# Design review: a nanobody against a HigA-family antidote protein

The target is an addiction module antidote protein of the HigA family, from Alphaproteobacteria; the sequence may be one domain of it.

Target: MQPGEILREDIISELELRKSHIARMLGIARHTLYDILDETQLVTVAMALRFGKLFGNGPVLWLNLQRSCDLDQPRGTGRRDEAIPTLHAA

Starting nanobody, numbered sequentially from its first residue: QVQLVETGGGLVQPGGSLRLSCTASGFTLNYKIETWYRQAPGKQRELVAVIMINNYGDNYTDSVRGRFTISRDNTKNMVYLQMNSLKPEDTAVYYCNVASSKSWGQGTQVTVSS

This is the structural model for those sequences.
Amino acid sequence: MQPGEILREDIISELELRKSHIARMLGIARHTLYDILDETQLVTVAMALRFGKLFGNGPVLWLNLQRSCDLDQPRGTGRRDEAIPTLHAA
Amino acid sequence: QVQLVETGGGLVQPGGSLRLSCTASGFTLNYKIETWYRQAPGKQRELVAVIMINNYGDNYTDSVRGRFTISRDNTKNMVYLQMNSLKPEDTAVYYCNVASSKSWGQGTQVTVSS
Repeated sequence: MQPGEILREDIISELELRKSHIARMLGIARHTLYDILDETQLVTVAMALRFGKLFGNGPVLWLNLQRSCDLDQPRGTGRRDEAIPTLHAA
Repeated sequence: QVQLVETGGGLVQPGGSLRLSCTASGFTLNYKIETWYRQAPGKQRELVAVIMINNYGDNYTDSVRGRFTISRDNTKNMVYLQMNSLKPEDTAVYYCNVASSKSWGQGTQVTVSS
């Protein structure tokens, strides 16, 4: 699960604010906010800092959510890392 | 369809501990993300802790990091929030949630008062 699902379903859904207003408070374009909420864009360090400030959680929570989701879920079509060997300790 | 029940709240002194439990009913739980939220009177509901089912990390809001621990009991399909070193500002109704559930239980009241 991406951080966008938590934002969309659990946090922003409880606010009495338009998404355009939330994007303005974050200092980002509305389409950037929508892409994160729609899970088509990842949460970057810059975005985690903005979310951490606005919602009061701090940036670490948002970065760790993104990291955990990336590690847990298959990515779409693209690169595979299966060819990379694991070095053994000497 | 999914019903979430929070238990374990109560009145404690500052510095005390409580363990909250989250039980789900209705369908077999197979959730990838389980969360705890809290809401103090007159404030917005805030995210407190998150756990991924595959243990790529438990995660916390800054104000509780180091004091709270989220965990899962795979044999009982339950999620817990261990709260240590409780402070008055931790006073709130605590809710568990699973991503995309779209409904909230009644929560469990935690009161930290000297």

Structures and binding changes alike are computed, not measured: the changes reflect how a structure prediction model rated the interface of each variant.

## CDR2 and CDR3 beside Asp72 and Asp10

The first variant combined N54L in CDR2 with N97L in CDR3. As for N54L and N97L, the binder was predicted to end up binding worse. In the starting design, the first reference, Asn54 lay against target Asp72, and Asn97 hydrogen-bonded to target Asp10. The variant gave no reliable pose, so its new contacts cannot be read. Greasy leucines probably suit these two acidic neighbors poorly, but the pair cannot be separated. The reference stayed unchanged.

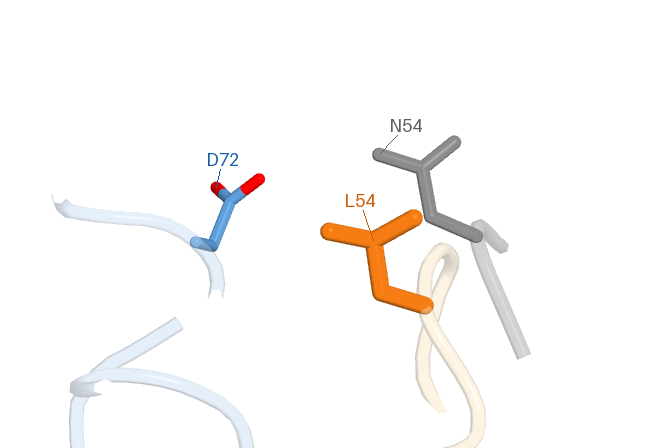
N54L in CDR2, with the old side chain in gray, the new one in orange and target Asp72 in blue. Throughout, dashed lines are the polar contacts of just the one model drawn; the description keeps to bonds found in a majority of the models.

Next came G57D in CDR2 with N97W in CDR3. With G57D and N97W in place, the target was predicted to be engaged worse than by the reference. Gly57 had only grazed target Arg67 and Ser68, while Asn97 held its hydrogen bond to Asp10. No dependable pose emerged for the variant. The bulk of tryptophan beside Asp10 may have been hard to fit, though either mutation could be responsible. Neither was kept.

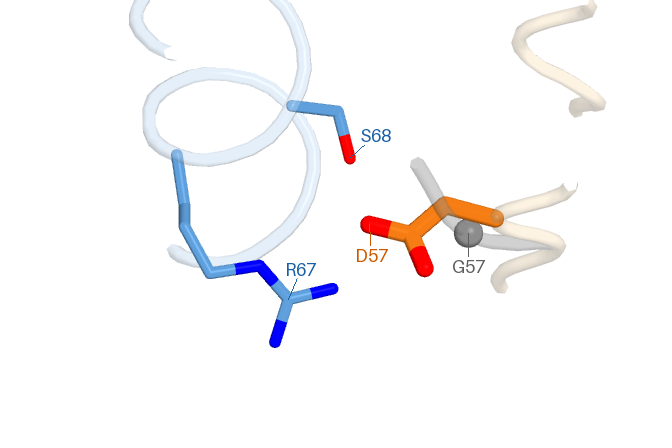
G57D near target Arg67 and Ser68, with the variant laid onto the reference's pose.

Y56D in CDR2 was then paired with N97G in CDR3. Introducing Y56D and N97G into the binder kept its predicted affinity about the same. Tyr56 had packed on target Ser68 and Leu71, and its backbone had hydrogen-bonded to Arg67 and Ser68. Asp56 kept a hydrogen bond to Ser68 but lost Leu71, and Gly97 made no steady contact. Met52 gained contact with target Leu65, which may have offset some of the losses. The reference was retained.

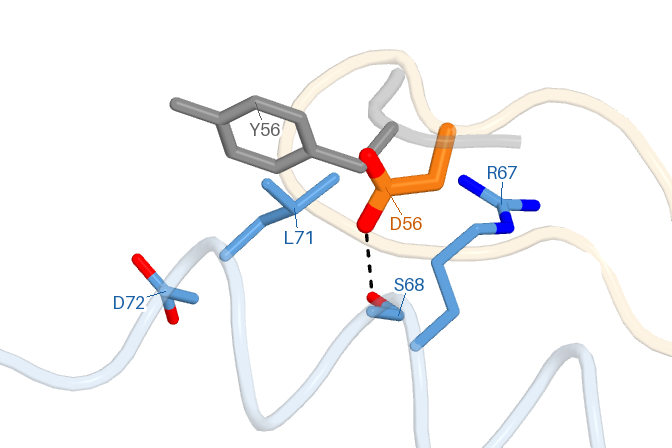
Y56D near target Arg67, Ser68, Leu71 and Asp72.

## Around Leu61, Met1 and Leu65

N59L, in CDR2, was modeled alone. The N59L variant probably binds less strongly, according to the prediction. Asn59 had hydrogen-bonded to the backbone of target Leu61 and to target Asn64, and packed on both residues. The leucine variant had no trustworthy pose. Leucine's side chain cannot form hydrogen bonds, which probably explains the predicted loss. Asn59 stayed in the reference.

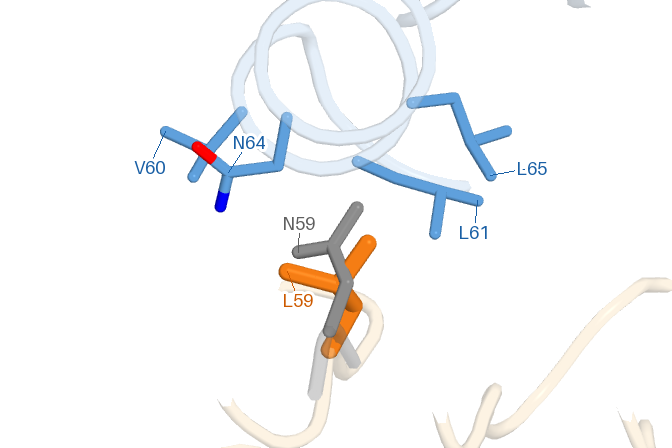
N59L near target Val60, Leu61, Asn64 and Leu65.

The following variant joined I33L in CDR1 to N54G in CDR2. When I33L and N54G were modeled, the complex with the target was predicted to be destabilized. Ile33 had packed on target Met1, and Asn54 on Asp72. The new pose was too uncertain to show replacement contacts. Leucine resembles isoleucine in size and polarity, whereas glycine removes the side chain facing Asp72; even so, the contacts do not settle which mutation mattered. Both were dropped.

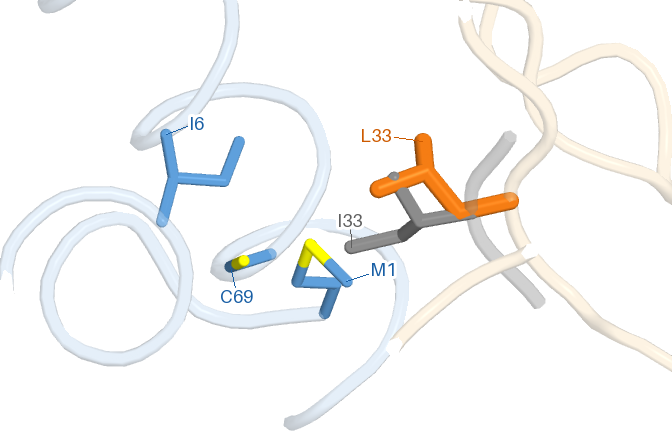
I33L near target Met1, Ile6 and Cys69.

V50I and N59Y, both in CDR2, were introduced together. Introduced into the reference, V50I and N59Y produced a predicted loss in binding to the target. Val50 had packed on target Leu65, and Asn59 had held Leu61 and Asn64. Again the model gave no pose worth interpreting. Tyrosine is much larger than asparagine and may crowd position 59, but a contribution from V50I cannot be excluded. The reference did not change.

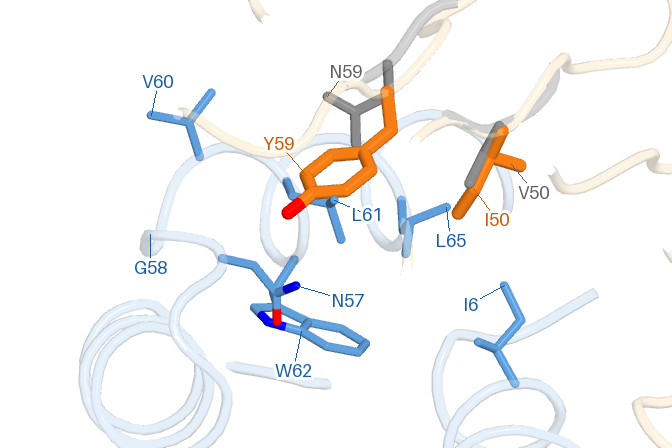
N59Y and V50I near target Leu61, Trp62 and Leu65, with the variant laid onto the reference's pose.

## CDR3 and CDR2 facing Glu9 and Ser68

K102Y, in CDR3, was tested by itself. As for K102Y, the binder was predicted to end up binding worse. Lys102 had come only loosely near target Glu9, and the variant's pose was too unsure to show what Tyr102 did. Tyrosine gives up the positive charge that suits an acidic neighbor, a likely reason for the decline. Lys102 remained.

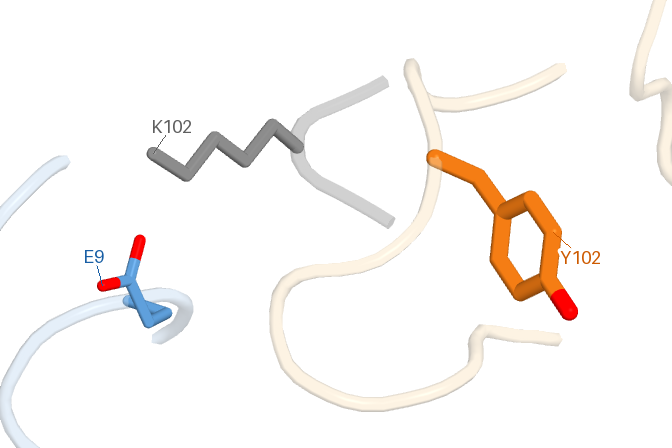
K102Y near target Glu9, with the variant laid onto the reference's pose.

Y56G in CDR2 was next combined with K102H in CDR3. With Y56G and K102H in place, the target was predicted to be engaged about as well as by the reference. Gly56 lost Tyr56's steady contacts with Arg67, Ser68 and Leu71, while His102 formed a hydrogen bond to Glu9. Contacts from Gln44, Asn54 and Trp104 to target Leu15, Asp72 and Asp10 also disappeared. The polar link to Glu9 may have compensated in part. Neither mutation was carried forward.

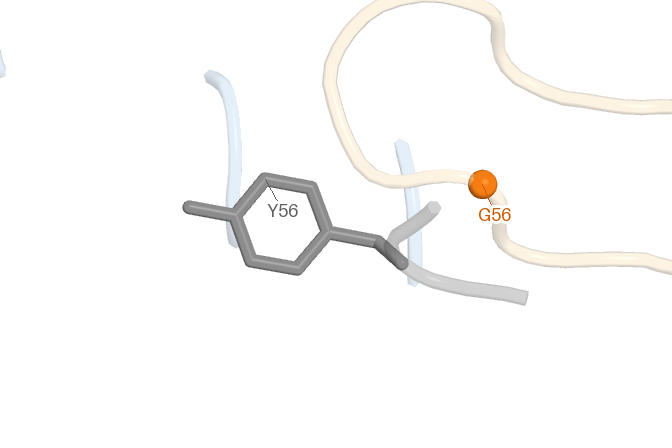
Y56G, with the old binder laid onto the new pose; no target residue is close enough to be drawn.

Y56G returned, this time with D58T, also in CDR2. Introducing Y56G and D58T into the binder kept its predicted affinity about the same. Asp58 had made no steady target contact, so Tyr56 was the only changed residue with clear contacts to lose. The variant's pose was unreliable, and the contacts do not explain why binding was predicted to hold. The reference stayed as it was.

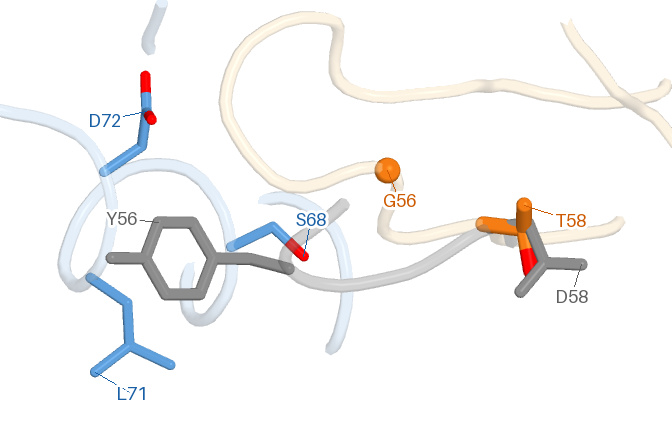
Y56G and D58T near target Ser68, Leu71 and Asp72, with the variant laid onto the reference's pose.

## Leu61, Ser68 and Glu9

N59S, in CDR2, was a single mutation. The N59S variant probably binds much more strongly, by a large predicted margin. Ser59 kept the hydrogen bond to the backbone of Leu61 and still packed on Leu61 and Asn64, but gave up the hydrogen bond to Asn64. Val50 moved its contact from Leu65 to target Ile6, while Gln44 lost Leu15 and Asn97 lost its hydrogen bond to Asp10. A smaller polar side chain probably fits here with less crowding. N59S was carried into the new reference.

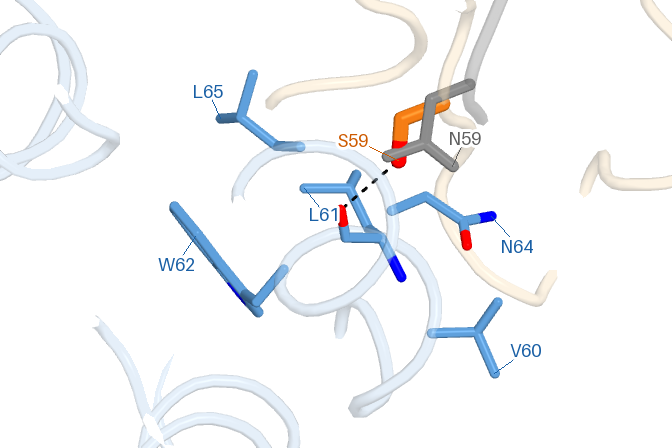
N59S near target Val60, Leu61, Trp62, Asn64 and Leu65.

On that background, Y56F in CDR2 was joined to K102L in CDR3. When Y56F and K102L were modeled, the complex with the target was predicted to be destabilized. In this reference, Tyr56 packed on Ser68, Leu71 and Asp72, with a backbone hydrogen bond to Ser68, and Lys102 formed a salt bridge with Glu9. The binder now adopted a different pose, in which Phe56 had no steady contact and Leu102 just reached Leu15. Losing the charge pairing with Glu9 probably hurt, though Y56F may have contributed. Both were rejected.

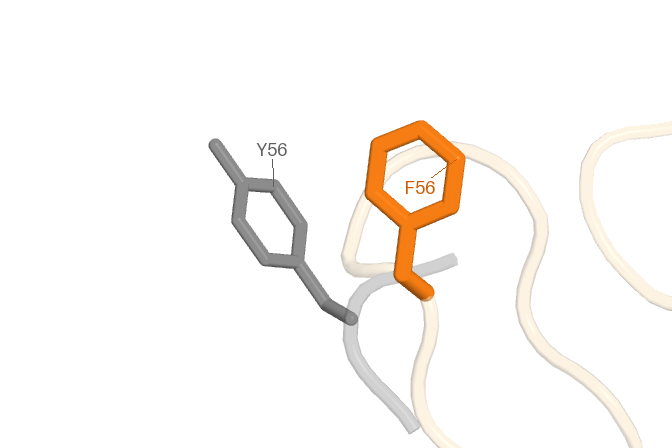
Y56F, with the old binder laid onto the new pose; no target residue is close enough to be drawn.

## From Met1 across Ser68 to Leu61

I33F in CDR1 was paired with V98I in CDR3. Introduced into the reference, I33F and V98I produced a predicted gain in binding to the target. Ile33 had packed on Met1 and Ile6; Phe33 touched those plus Glu5, Leu65 and Cys69. Ile98 only skimmed Asp10, where Val98 had made no steady contact. The larger nonpolar surface of phenylalanine is a plausible reason, but the pair was not separated. Both mutations entered the new reference.

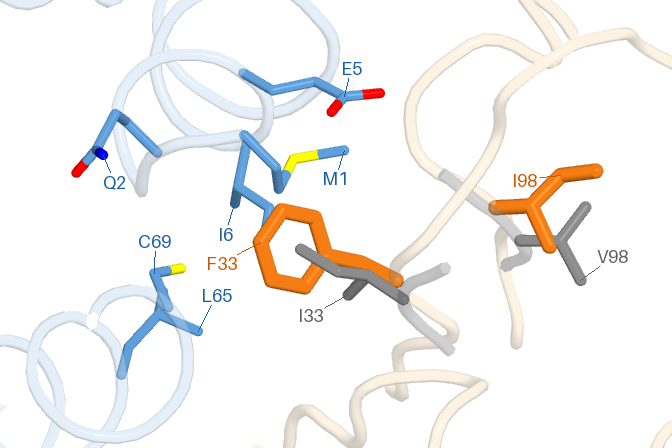
I33F and V98I near target Met1, Glu5, Ile6, Leu65 and Cys69.

M52Y in CDR2 and A99F in CDR3 followed. As for M52Y and A99F, the binder was predicted to end up binding far worse. Tyr52 kept Ser68 and Cys69, lost Asp72, and added Leu65 contacts, including a hydrogen bond to its backbone. Phe99 lost Ala99's contact with Glu5. Elsewhere, Thr61 lost its hydrogen bond to the backbone of target Asn57, and Lys102 its salt bridge with Glu9. The two larger aromatic side chains may have disturbed the fit. The reference was kept.

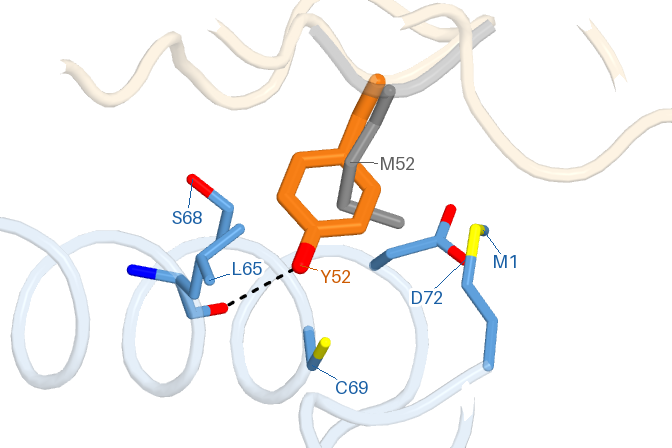
M52Y near target Met1, Leu65, Ser68, Cys69 and Asp72.

Y56G and S59N, both in CDR2, were then combined; S59N restored the original residue. With Y56G and S59N in place, the target was predicted to be engaged worse than by the reference. Gly56 lost the contacts with Ser68, Leu71 and Asp72. Asn59 still packed on Asn64 and Leu65, but its hydrogen bond moved from the backbone of Leu61 to that of Leu65. Asparagine's greater size may again be unwelcome, though Y56G clouds the comparison. Gly56 and Asn59 were not adopted.

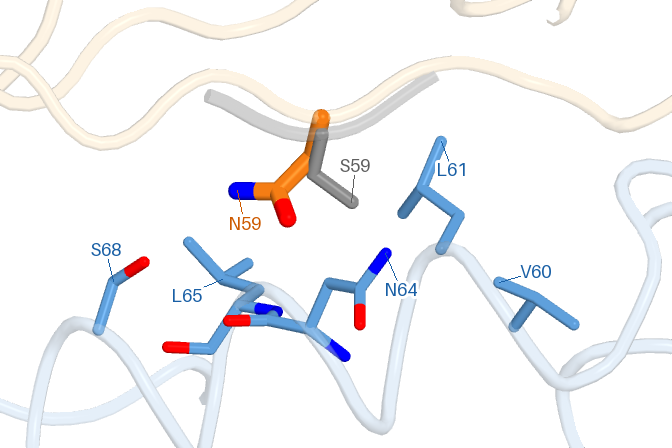
S59N near target Val60, Leu61, Asn64, Leu65 and Ser68.

## The Glu5 and Glu9 face, and Met52

The neighboring CDR3 mutations A99P and S100R came together. Introducing A99P and S100R into the binder raised its predicted affinity for the target. Pro99 kept Ala99's contact with Glu5 and added Glu9. Ser100 had barely met Glu5, whereas Arg100 packed on it and formed a salt bridge, despite lying near the like charge of target Arg8. Opposite charges at Glu5 offer a likely reason, without isolating either mutation. Both joined the new reference.

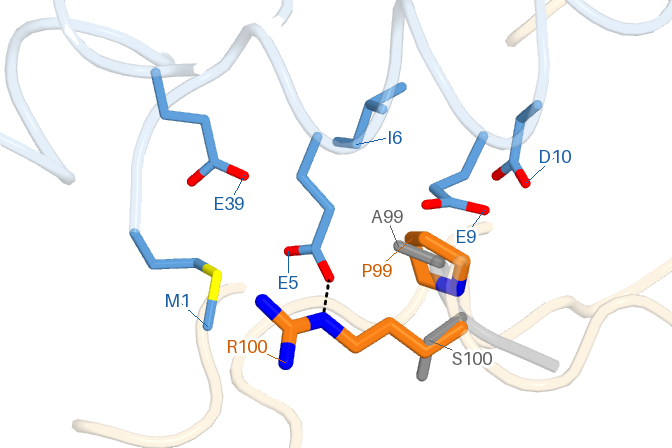
A99P and S100R near target Glu5, Glu9 and Asp10.

M52E in CDR2 was tried with R100G in CDR3. The M52E and R100G variant probably binds less strongly, the model suggests. Glu52 packed on Met1, Ser68 and Asp72 but lost Cys69, and its negative charge sat close to that of Asp72. Gly100 lost the salt bridge with Glu5 and only brushed Glu9 and Asp10. Both changes plausibly worsen the charge match, but their shares are unknown. Met52 and Arg100 stayed.

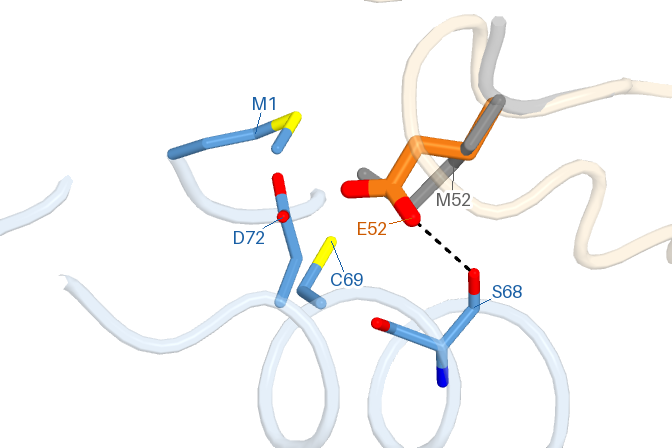
M52E near target Met1, Ser68, Cys69 and Asp72.

## Met1, Leu71 and Leu61

F33V in CDR1 was combined with Y56V in CDR2. When F33V and Y56V were modeled, the complex with the target was predicted to be stabilized. Val33 kept Met1 and Ile6 but lost Gln2, Glu5, Leu65 and Cys69. Val56 kept Ser68 and Leu71, without the backbone hydrogen bond or the Asp72 contact. Fewer contacts accompanied the predicted gain, so the contacts do not explain it. Both valines entered the new reference.

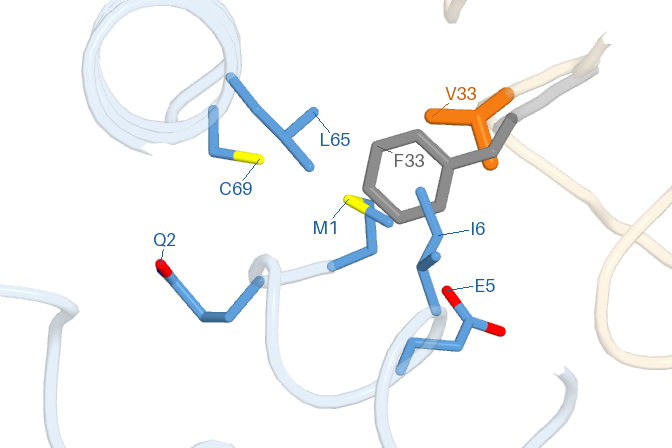
F33V near target Met1, Glu5, Ile6, Leu65 and Cys69.

S59F in CDR2 was joined to K102N in CDR3. Introduced into the reference, S59F and K102N produced a large predicted loss in binding to the target. Ser59 had packed on Leu61 and Asn64, and Lys102 had formed its salt bridge with Glu9. The variant's pose could not be trusted. Phenylalanine is bulky and nonpolar, and asparagine lacks lysine's charge; either could have contributed. Ser59 and Lys102 were retained.

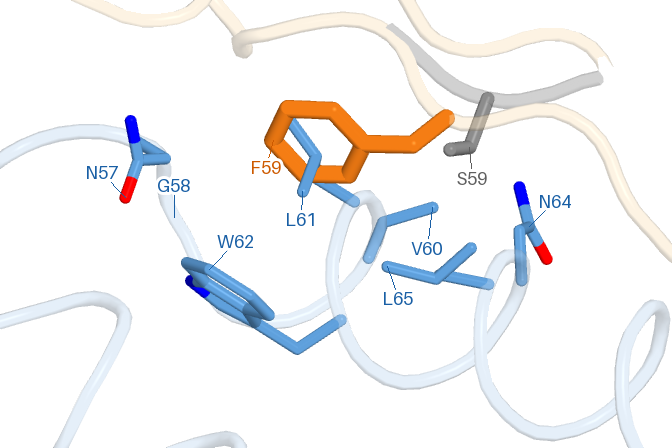
S59F near target Val60, Leu61, Trp62, Asn64 and Leu65, with the variant laid onto the reference's pose.

## The final design and what this target wants

The best design overall was therefore the one carrying I33V, Y56V, N59S, V98I, A99P and S100R, with predicted binding far better than the start.

Final nanobody: QVQLVETGGGLVQPGGSLRLSCTASGFTLNYKVETWYRQAPGKQRELVAVIMINNVGDSYTDSVRGRFTISRDNTKNMVYLQMNSLKPEDTAVYYCNIPRSKSWGQGTQVTVSS

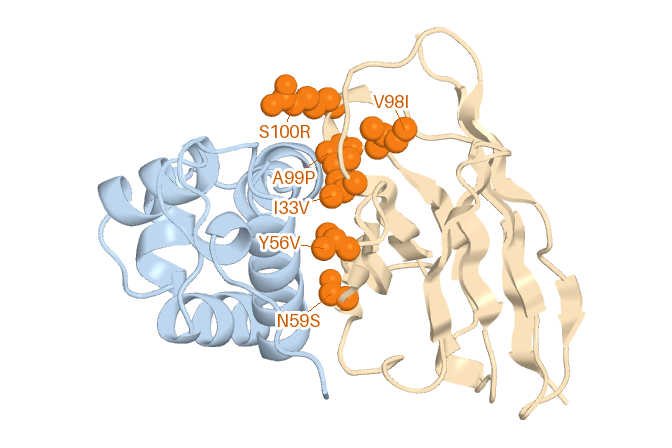
The whole final complex, with the target in pale blue, the binder in pale orange and the side chains that differ from the start as orange spheres.

The predictions favor a small polar side chain at position 59, beside Leu61 and Asn64. Serine's large gain and leucine's loss were each seen alone; tyrosine, phenylalanine and a return to asparagine lost only in pairs.

In CDR3, they favor positive charge facing the target's acids. Lys102 suits Glu9: tyrosine lost alone, leucine and asparagine in pairs, while histidine held level beside Y56G. Arg100 pairs with Glu5, but its gain came with Pro99. At position 97, keeping asparagine near Asp10 looks safer than leucine or tryptophan, though glycine was tolerated in a pair.

Nonpolar side chains suit position 33, against Met1 and Ile6. Phenylalanine and then valine arrived with gains, leucine with a loss, all in pairs, so the best shape remains open. Met52 is best left alone, since tyrosine and glutamate both accompanied losses. Asn54, which hydrogen-bonds to Asp72 in the final model, also looks worth keeping. Position 56 is more permissive: valine came with a gain, and aspartate or glycine could be neutral.

Above all, the predictions advise against bulk at position 59, lost positive charge near Glu9, and added negative charge near Asp72.